# Side-chain swaps in a minibinder for an Enterococcaceae protein

The starting design is an 84-residue minibinder that meets its target through helix 3, helix 4 and the loop between them. The target is a large polyvalent protein-associated domain-containing protein from Enterococcaceae, possibly just one domain of it.

Target sequence: MSVLDHDIKFRYQLLDRMRQDVGYCIRLIRNDKEENRKGDYTFLLNNHLWGGQEDHFKTMIDIWNSFSEEEKPEWYSLQQLNHDKAELEEISGMTLG

Starting design: SNLSEEEIEKVAEEIFEELKETPREEFVEIVRDILRENGFPEEDIEDIVKEVVNAYESSTERPEYTPEDIFQNIKLAIQLFALQ

Backbone model:
């Protein structure tokens, strides 16, 4: 059973949580860089992203695309999703799925 | 797995209540034991344990998350991997 087989309430809840996890990773890495550290963020991302660093954004995109226009949540957007992904890739130095 | 949403919710509640009383170094073993006792397939157990412990630890670090938020994160982690 894939994430897309779950009802819409589950998909809203999961997407909301997944975007918050991304925000948290961004905060952690930015705080680490403010302390002038150069880190390898592989373990941080694997510990905080669902399905690890390679599947998290793919899953978020799949959920987003599963919504009809009327179902799309007001609290997020594809533009915001893409911005969050690009930001995390930039500050972590990693390519994310 | 064929566990119902209600059964998954009860497992998530049991995990949440146990982890609040458990030293961090015992989290993995406690979650594993609870999943086994509730009939989760052995092939899935380590993946579910990883995501549940990560969900709990990441959530408890965030002051904006209520206990209900933490419970829901544990539930989501179980639902995602156990229902696939």
């Amino acid at each position: 059973m894939s994430v897309l087989d779950h009802d819409i309430k589950f998909r809203y809840q999961l997407l909301d949580r997944m975007r918050q996890d991304v925000g948290y990773c961004i905060r952690l890495i930015r705080n680490d860089k403010e302390e002038n550290r150069k880190g390898d963020y592989t373990f941080l991302l694997n510990n905080h992203l669902w399905g690890g660093q390679e599947d998290h954004f793919k899953t978020m995109i799949d959920i987003w695309n599963s919504f009809s226009e009327e179902e799309k949540p007001e609290w997020y957007s594809l533009q915001q999703l893409n911005h969050d992904k690009a930001e995390l890739e930039e500050i972590s130095g990693m390519t994310l799925g | 797995s064929n566990l119902s949403e209600e059964e998954i919710e009860k497992v998530a509640e049991e995990i949440f209540e146990e982890l609040k009383e458990t030293p961090r170094e015992e989290f993995v073993e406690i979650v594993r034991d609870i999943l086994r006792e509730n009939g989760f397939p052995e092939e899935d157990i380590e993946d579910i344990v990883k995501e549940v412990v990560n969900a709990y630890e990441s959530s408890t670090e965030r002051p904006e998350y209520t206990p209900e938020d933490i419970f829901q994160n544990i539930k989501l982690a179980i639902q995602l991997f156990a229902l696939q």

The binder's helix 4 supplies the mostly nonpolar side of the interface, resting against the target's Val3, Phe10 and Trp50. Helix 3 and the loop supply a more polar side, with hydrogen bonds to the target's Tyr24 and His48 and salt bridges to its Asp21 and Arg27. All structures and outcomes here are computed predictions, and none has been measured. Each candidate is built from the best design so far, called the working design, and compared with it.

## Candidate 1: E64Q and A77Y

The binder's loop residue Glu64 forms a salt bridge with target Arg27, while Ala77 in helix 4 touches target Trp50. With glutamine and tyrosine in their places, predicted affinity falls sharply. No reliable binding pose emerges. Either the lost charge or a bulky ring crowding Trp50 could be responsible.

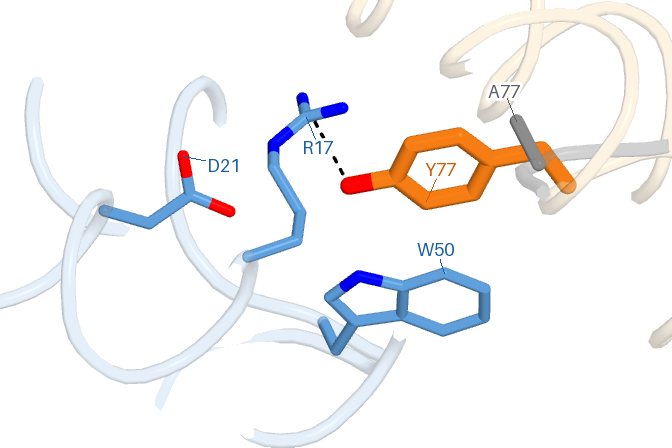
A77Y beside target Arg17, Asp21 and Trp50, with the old side chain gray, the new one orange and target residues blue. These views use one predicted model apiece and draw its polar contacts as dashes; a bond that most other predictions lack is treated as absent in the text.

## Candidate 2: N73R and A77G

In helix 4, Asn73, which hydrogen-bonds to target Arg17, becomes arginine, and Ala77, beside target Trp50, becomes glycine. The candidate ranks far lower than the working design, and its placement is uncertain. The new arginine may repel Arg17, while glycine removes a methyl contact and tends to loosen helices.

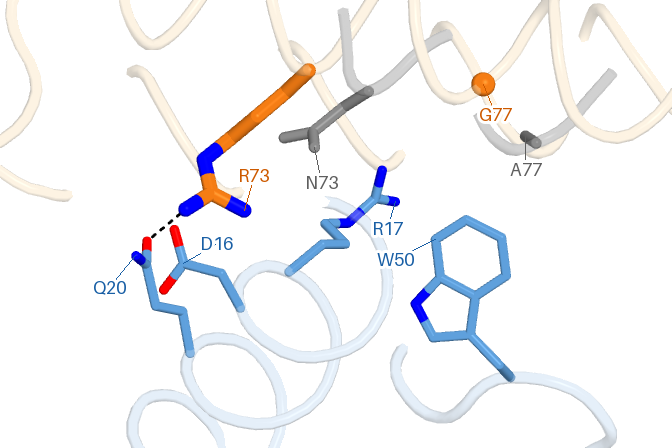
N73R and A77G with target Asp16, Arg17, Gln20 and Trp50.

## Candidate 3: E51R

Glu51 in helix 3 hydrogen-bonds to the backbone of target Gly51. Swapped to arginine, it gives a candidate that scores below the working design, with no dependable pose. Arginine's side chain cannot accept a hydrogen bond as a carboxylate does, which may account for the loss.

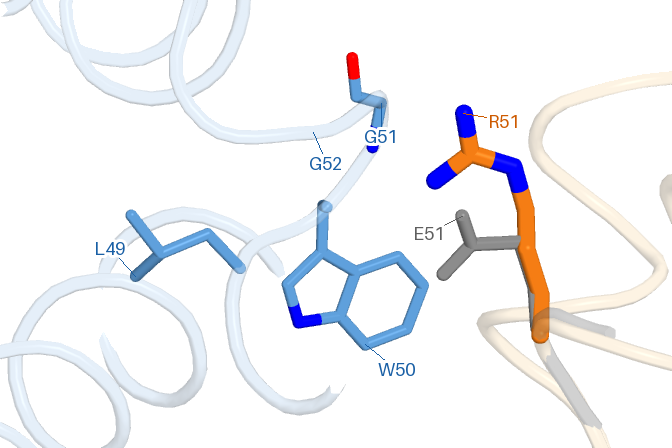
E51R laid onto the working design's pose, near target Trp50 and Gly51.

## Candidate 4: E61F

Glu61 in helix 3 lies against target Tyr24 and hydrogen-bonds to it. The phenylalanine variant underperforms badly in silico. Its contacts cannot be read with confidence, but a possible ring-to-ring contact seems a poor substitute for the polar one.

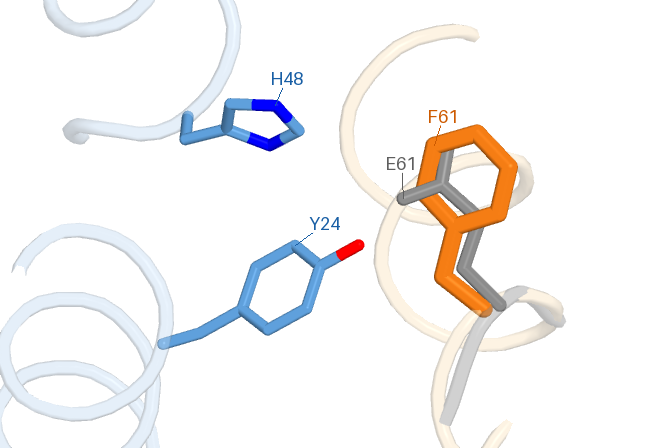
E61F overlaid on the working design's pose, with target Tyr24 and His48.

## Candidate 5: R62K and Q84M

The loop's Arg62 lies along target Asp21 and Tyr24 and forms a salt bridge with the aspartate. The binder's terminal Gln84 touches target Met1. When they become lysine and methionine, predicted affinity falls steeply, and the pose is unresolved. Lysine keeps the charge but lacks arginine's flat, branched tip, which may matter, although the methionine could also contribute.

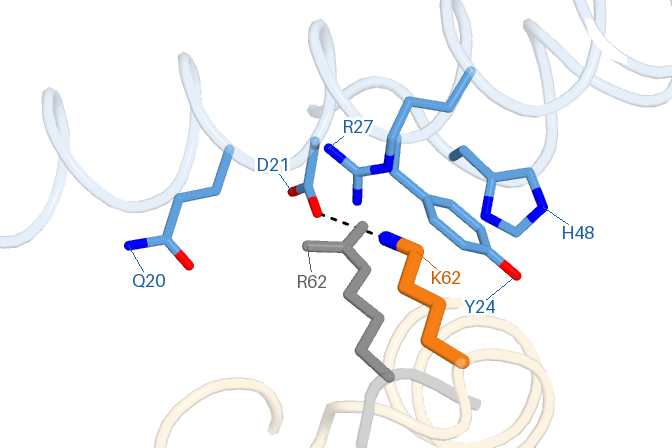
R62K among target Asp21, Tyr24 and their neighbors.

## Candidate 6: R62E

This swap reverses the charge of Arg62, the binder's partner for target Asp21. The candidate scores far below the working design and finds no convincing position on the target. The likely cause is that an attractive charge pair has become two acids facing each other.

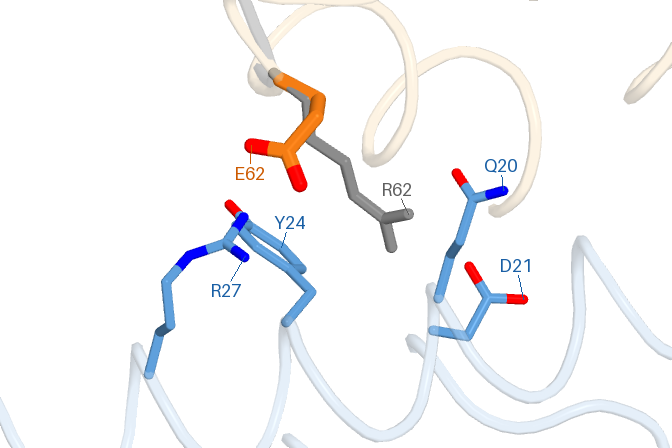
R62E placed on the working design's pose, near target Asp21, Tyr24 and Arg27.

## Candidate 7: L80F and Q84D

Leu80 in helix 4 sits against target Val3 and Trp50, and Gln84 against target Met1. With phenylalanine and aspartate substituted, predicted affinity rises, and both swaps enter the working design.

Phe80 keeps the leucine's partners, reaches target Phe10 and Leu14, and makes a backbone hydrogen bond to target His6. Asp84 has no steady contact, while the binder's Leu83 gains contacts with target Met1 and Asp5. Fuller coverage of the nonpolar patch by the ring is a plausible explanation, though neither swap is tested alone.

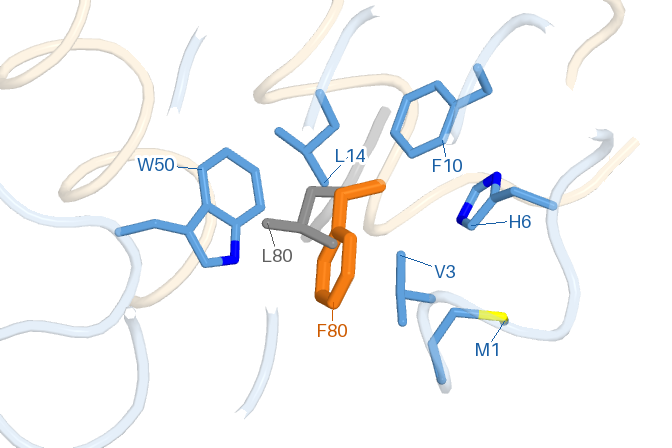
L80F with target Val3, His6, Phe10, Leu14 and Trp50.

## Candidate 8: K50Y

Lys50 in helix 3 only grazes target Asn46, Gly51 and Gly52. The tyrosine variant ranks much lower, without a trustworthy pose. The lysine's faint contacts do not explain so large a loss.

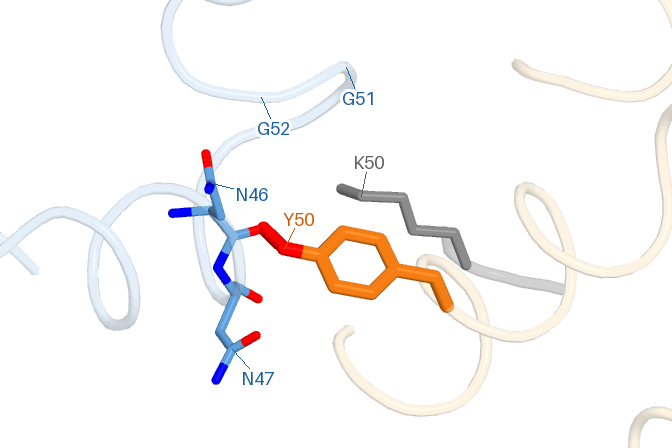
The binder's K50Y swap near target Asn46, Asn47, Gly51 and Gly52.

## Candidate 9: E61D

Here the binder's Glu61, hydrogen-bonded to target Tyr24, is shortened by one methylene group to aspartate. Predicted affinity falls a long way. Asp61 hardly reaches Tyr24, and the hydrogen bond is gone. Together with E61F, this suggests that the position needs both a polar tip and enough length to deliver it.

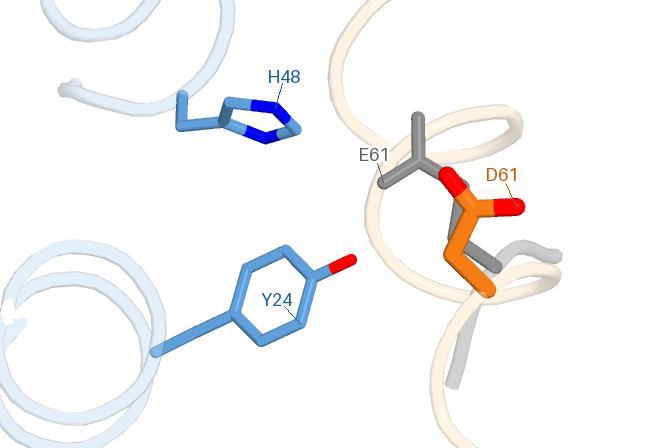
E61D beside target Tyr24 and His48.

## Candidate 10: E51Y and L83F

In the working design, Glu51 touches target Trp50 as well as bonding to the Gly51 backbone, and Leu83 in helix 4 meets target Met1 and Asp5. With tyrosine and phenylalanine at these positions, the candidate underperforms heavily in silico. No clear arrangement is predicted. Either ring may be too bulky for its site.

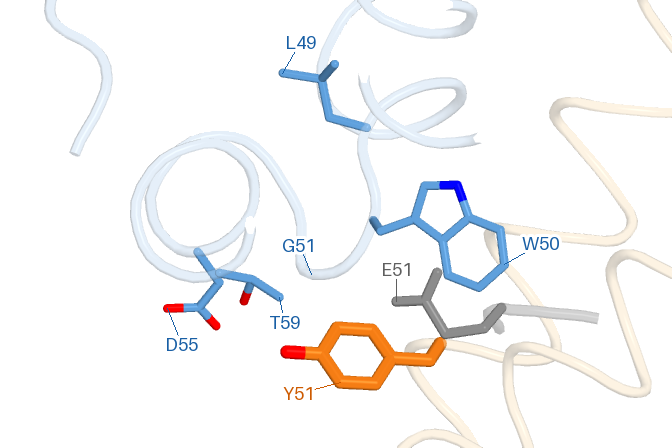
E51Y with target Leu49, Trp50 and Gly51.

## Candidate 11: L83M

The binder's Leu83, against target Met1 and Asp5, becomes methionine. The candidate scores about level with the working design, which keeps its leucine. Met83 still touches Met1 and trades Asp5 for target His6, so one flexible nonpolar side chain appears to serve about as well as the other.

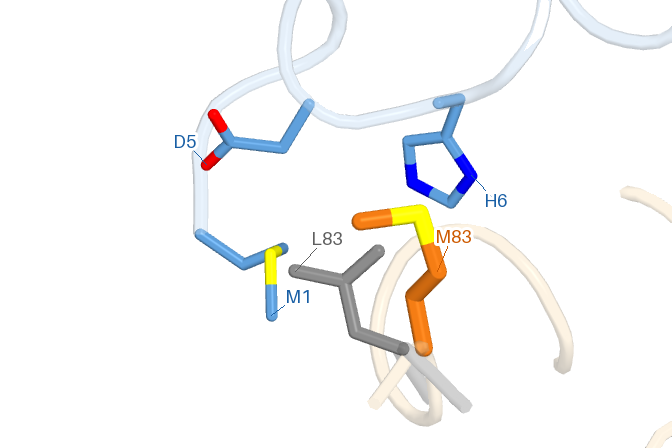
L83M beside target Met1, Asp5 and His6.

## Candidate 12: A77V

Ala77 presents a methyl group from helix 4 to target Trp50. The valine variant outperforms the working design in silico and replaces it. Val77 keeps the Trp50 contact, and the binder's Leu76 now touches that ring too, while its Glu51 no longer does. A little extra nonpolar bulk probably makes the fit against the tryptophan snugger.

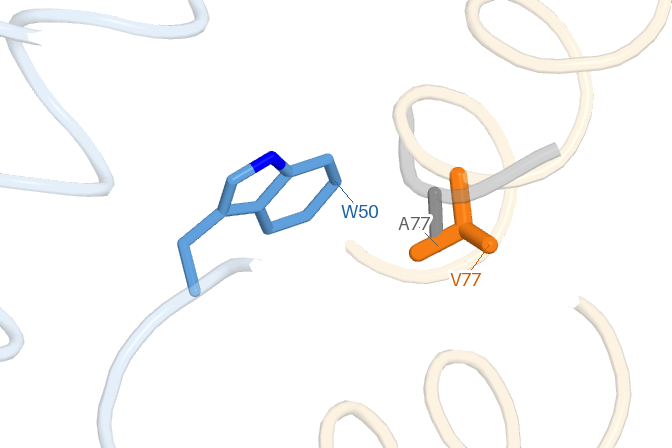
A77V against target Trp50.

## Candidate 13: Q79P and D84L

Gln79 in helix 4 leans on target Phe10, and the terminal Asp84 merely brushes target Met1. Swapping them for proline and leucine gives a candidate that ranks far lower and has no settled pose. Proline lacks the backbone hydrogen-bond donor that a helix uses and may distort helix 4, but its effect cannot be separated from the leucine's.

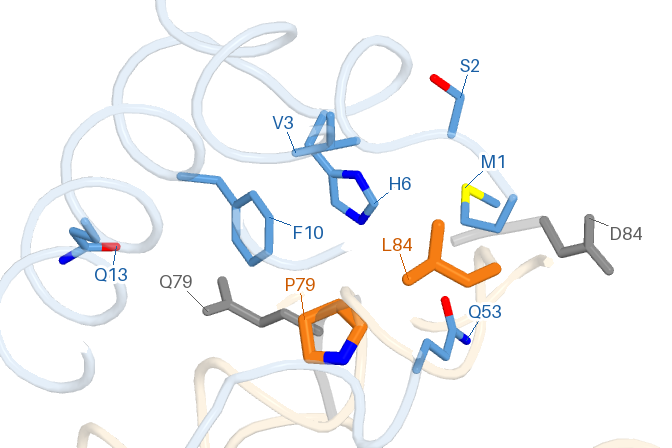
Q79P and D84L laid onto the working design's pose, with target Met1, His6 and Phe10.

## Candidate 14: E51D and E64L

The binder's Glu51, bonded to the target's Gly51 backbone, becomes aspartate, and Glu64, paired with target Arg27, becomes leucine. Predicted affinity falls greatly, and the complex is poorly defined. Leucine cannot form the salt bridge, and aspartate may be too short for the backbone bond. Both candidates that remove Glu64 fare badly, though each carries another swap.

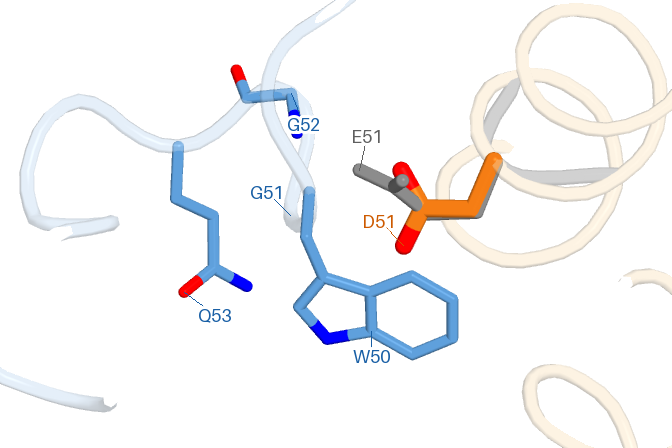
E51D overlaid on the working design's pose, near target Trp50, Gly51 and Gly52.

## Candidate 15: A55Y and Y65F

Ala55 in helix 3 makes only glancing contact with target Arg17, and the loop's Tyr65 hydrogen-bonds to target Gln20. With tyrosine at 55 and phenylalanine at 65, the candidate scores far below the working design.

Tyr55 contacts target Arg17 and Trp50 and hydrogen-bonds to target Asp21. Phe65 loses the Gln20 bond and rests on Arg17, to which the binder's Ser59 now bonds, while the binder's Leu76 loses both Arg17 and Trp50. The new contacts apparently fail to repay the missing hydroxyl or the disturbed packing.

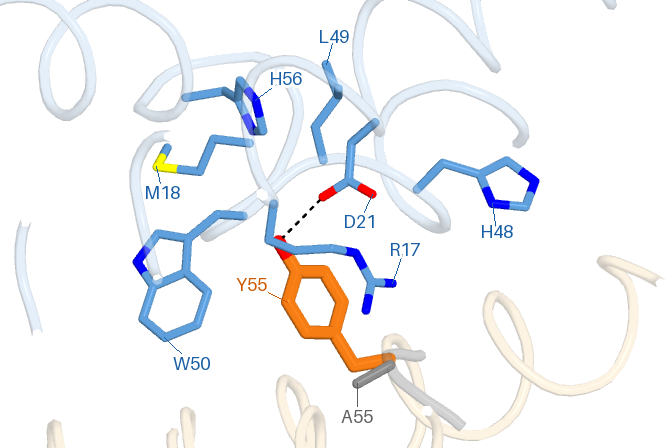
A55Y among target Arg17, Asp21, His48 and Trp50.

## Candidate 16: F80Q and L83H

The binder's Phe80 now touches target Met1, Val3, Phe10 and Trp50, and Leu83 touches target Met1, Asp5 and His6. Changed to glutamine and histidine, they yield a candidate that underperforms severely in silico, with no credible pose. More polar side chains probably cover this largely nonpolar surface poorly.

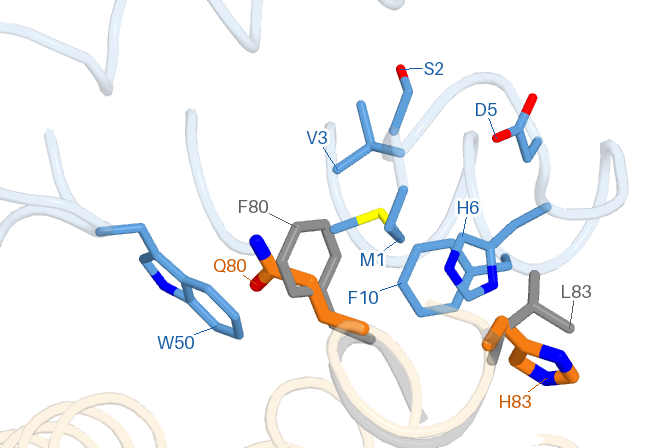
F80Q and L83H with target Met1, Val3, His6, Phe10 and Trp50.

## Candidate 17: V77L

Val77, against target Trp50, grows to leucine. The candidate ranks lower, so valine stays. Leu77 still touches Trp50, but the binder's Leu76 loses its contacts with target Arg17 and Trp50. Since valine beats both alanine and leucine, the space seems to suit an intermediate size, a reading also consistent with the tyrosine and glycine candidates.

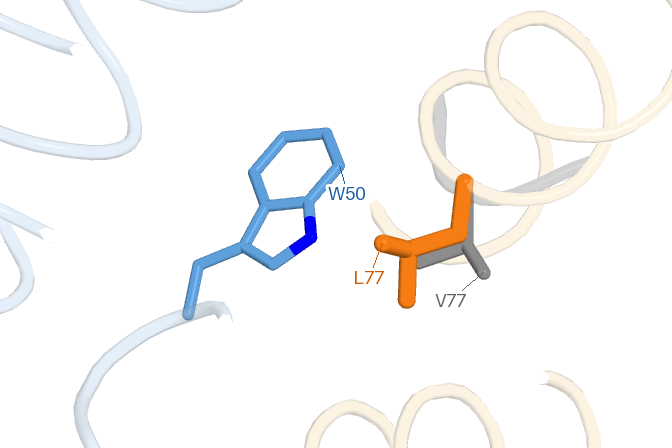
V77L beside target Trp50.

## Candidate 18: E51Q and A55S

In helix 3, Glu51 bonds to the target's Gly51 backbone, and Ala55 lies just within reach of target Arg17. With glutamine and serine in their places, the candidate scores above the working design, and both swaps are kept.

Gln51 exchanges the backbone bond for contact with target Trp50, and Ser55 hydrogen-bonds to Arg17. The binder's Asn54 loses its contacts with target Asn46 and Asn47, and Leu76 loses Trp50. A small hydroxyl that engages Arg17 without crowding may help, as may a neutral amide beside the tryptophan, but the credit cannot be divided.

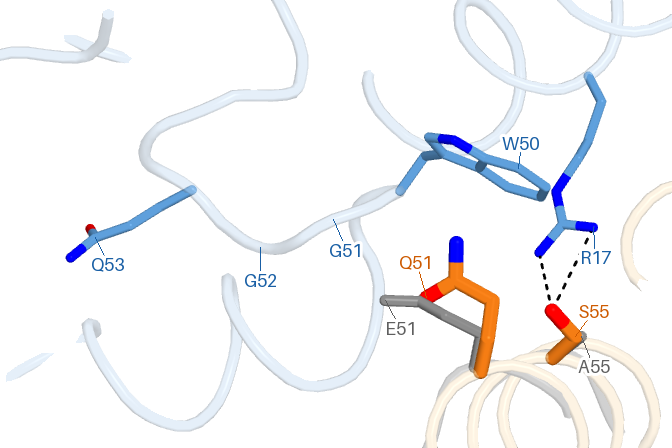
E51Q and A55S with target Arg17, Trp50 and Gly51.

## The resulting design: E51Q, A55S, A77V, L80F and Q84D

Candidate 18 is the best design overall. It ranks far higher than the starting design, and its interface is predicted with confidence.

Final sequence: SNLSEEEIEKVAEEIFEELKETPREEFVEIVRDILRENGFPEEDIEDIVKQVVNSYESSTERPEYTPEDIFQNIKLVIQFFALD

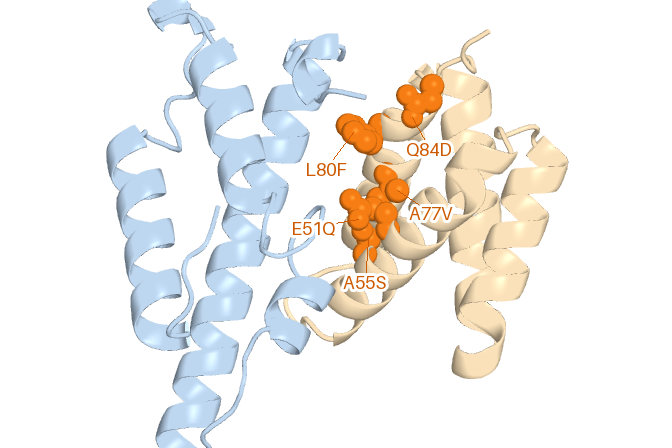
The whole final complex, with the target pale blue, the binder pale orange and side chains that differ from the start shown as orange spheres.

## What the target wants from a binder

On helix 4, the predictions favor well-fitted nonpolar side chains: phenylalanine at 80 spanning target Val3, Phe10 and Trp50, and valine at 77 against Trp50. The binder's Leu76 and Gln79 also cover Phe10, and either leucine or methionine serves at 83.

On the polar side, they favor keeping Glu61 for target Tyr24 and Arg62 for target Asp21. Paired swaps give weaker support to Glu64, Tyr65 and Asn73, which meet target Arg27, Gln20 and Arg17 respectively. Glutamine at 51 and serine at 55 are favored as a pair.

The predictions argue against reversing the starting charge at binder positions 51 or 62, shortening Glu61 or making it nonpolar, putting tyrosine at 50, and going larger than valine at 77. Less certainly, they disfavor proline or glycine in helix 4, polar residues at 80 and 83, and large rings at 51 and 55.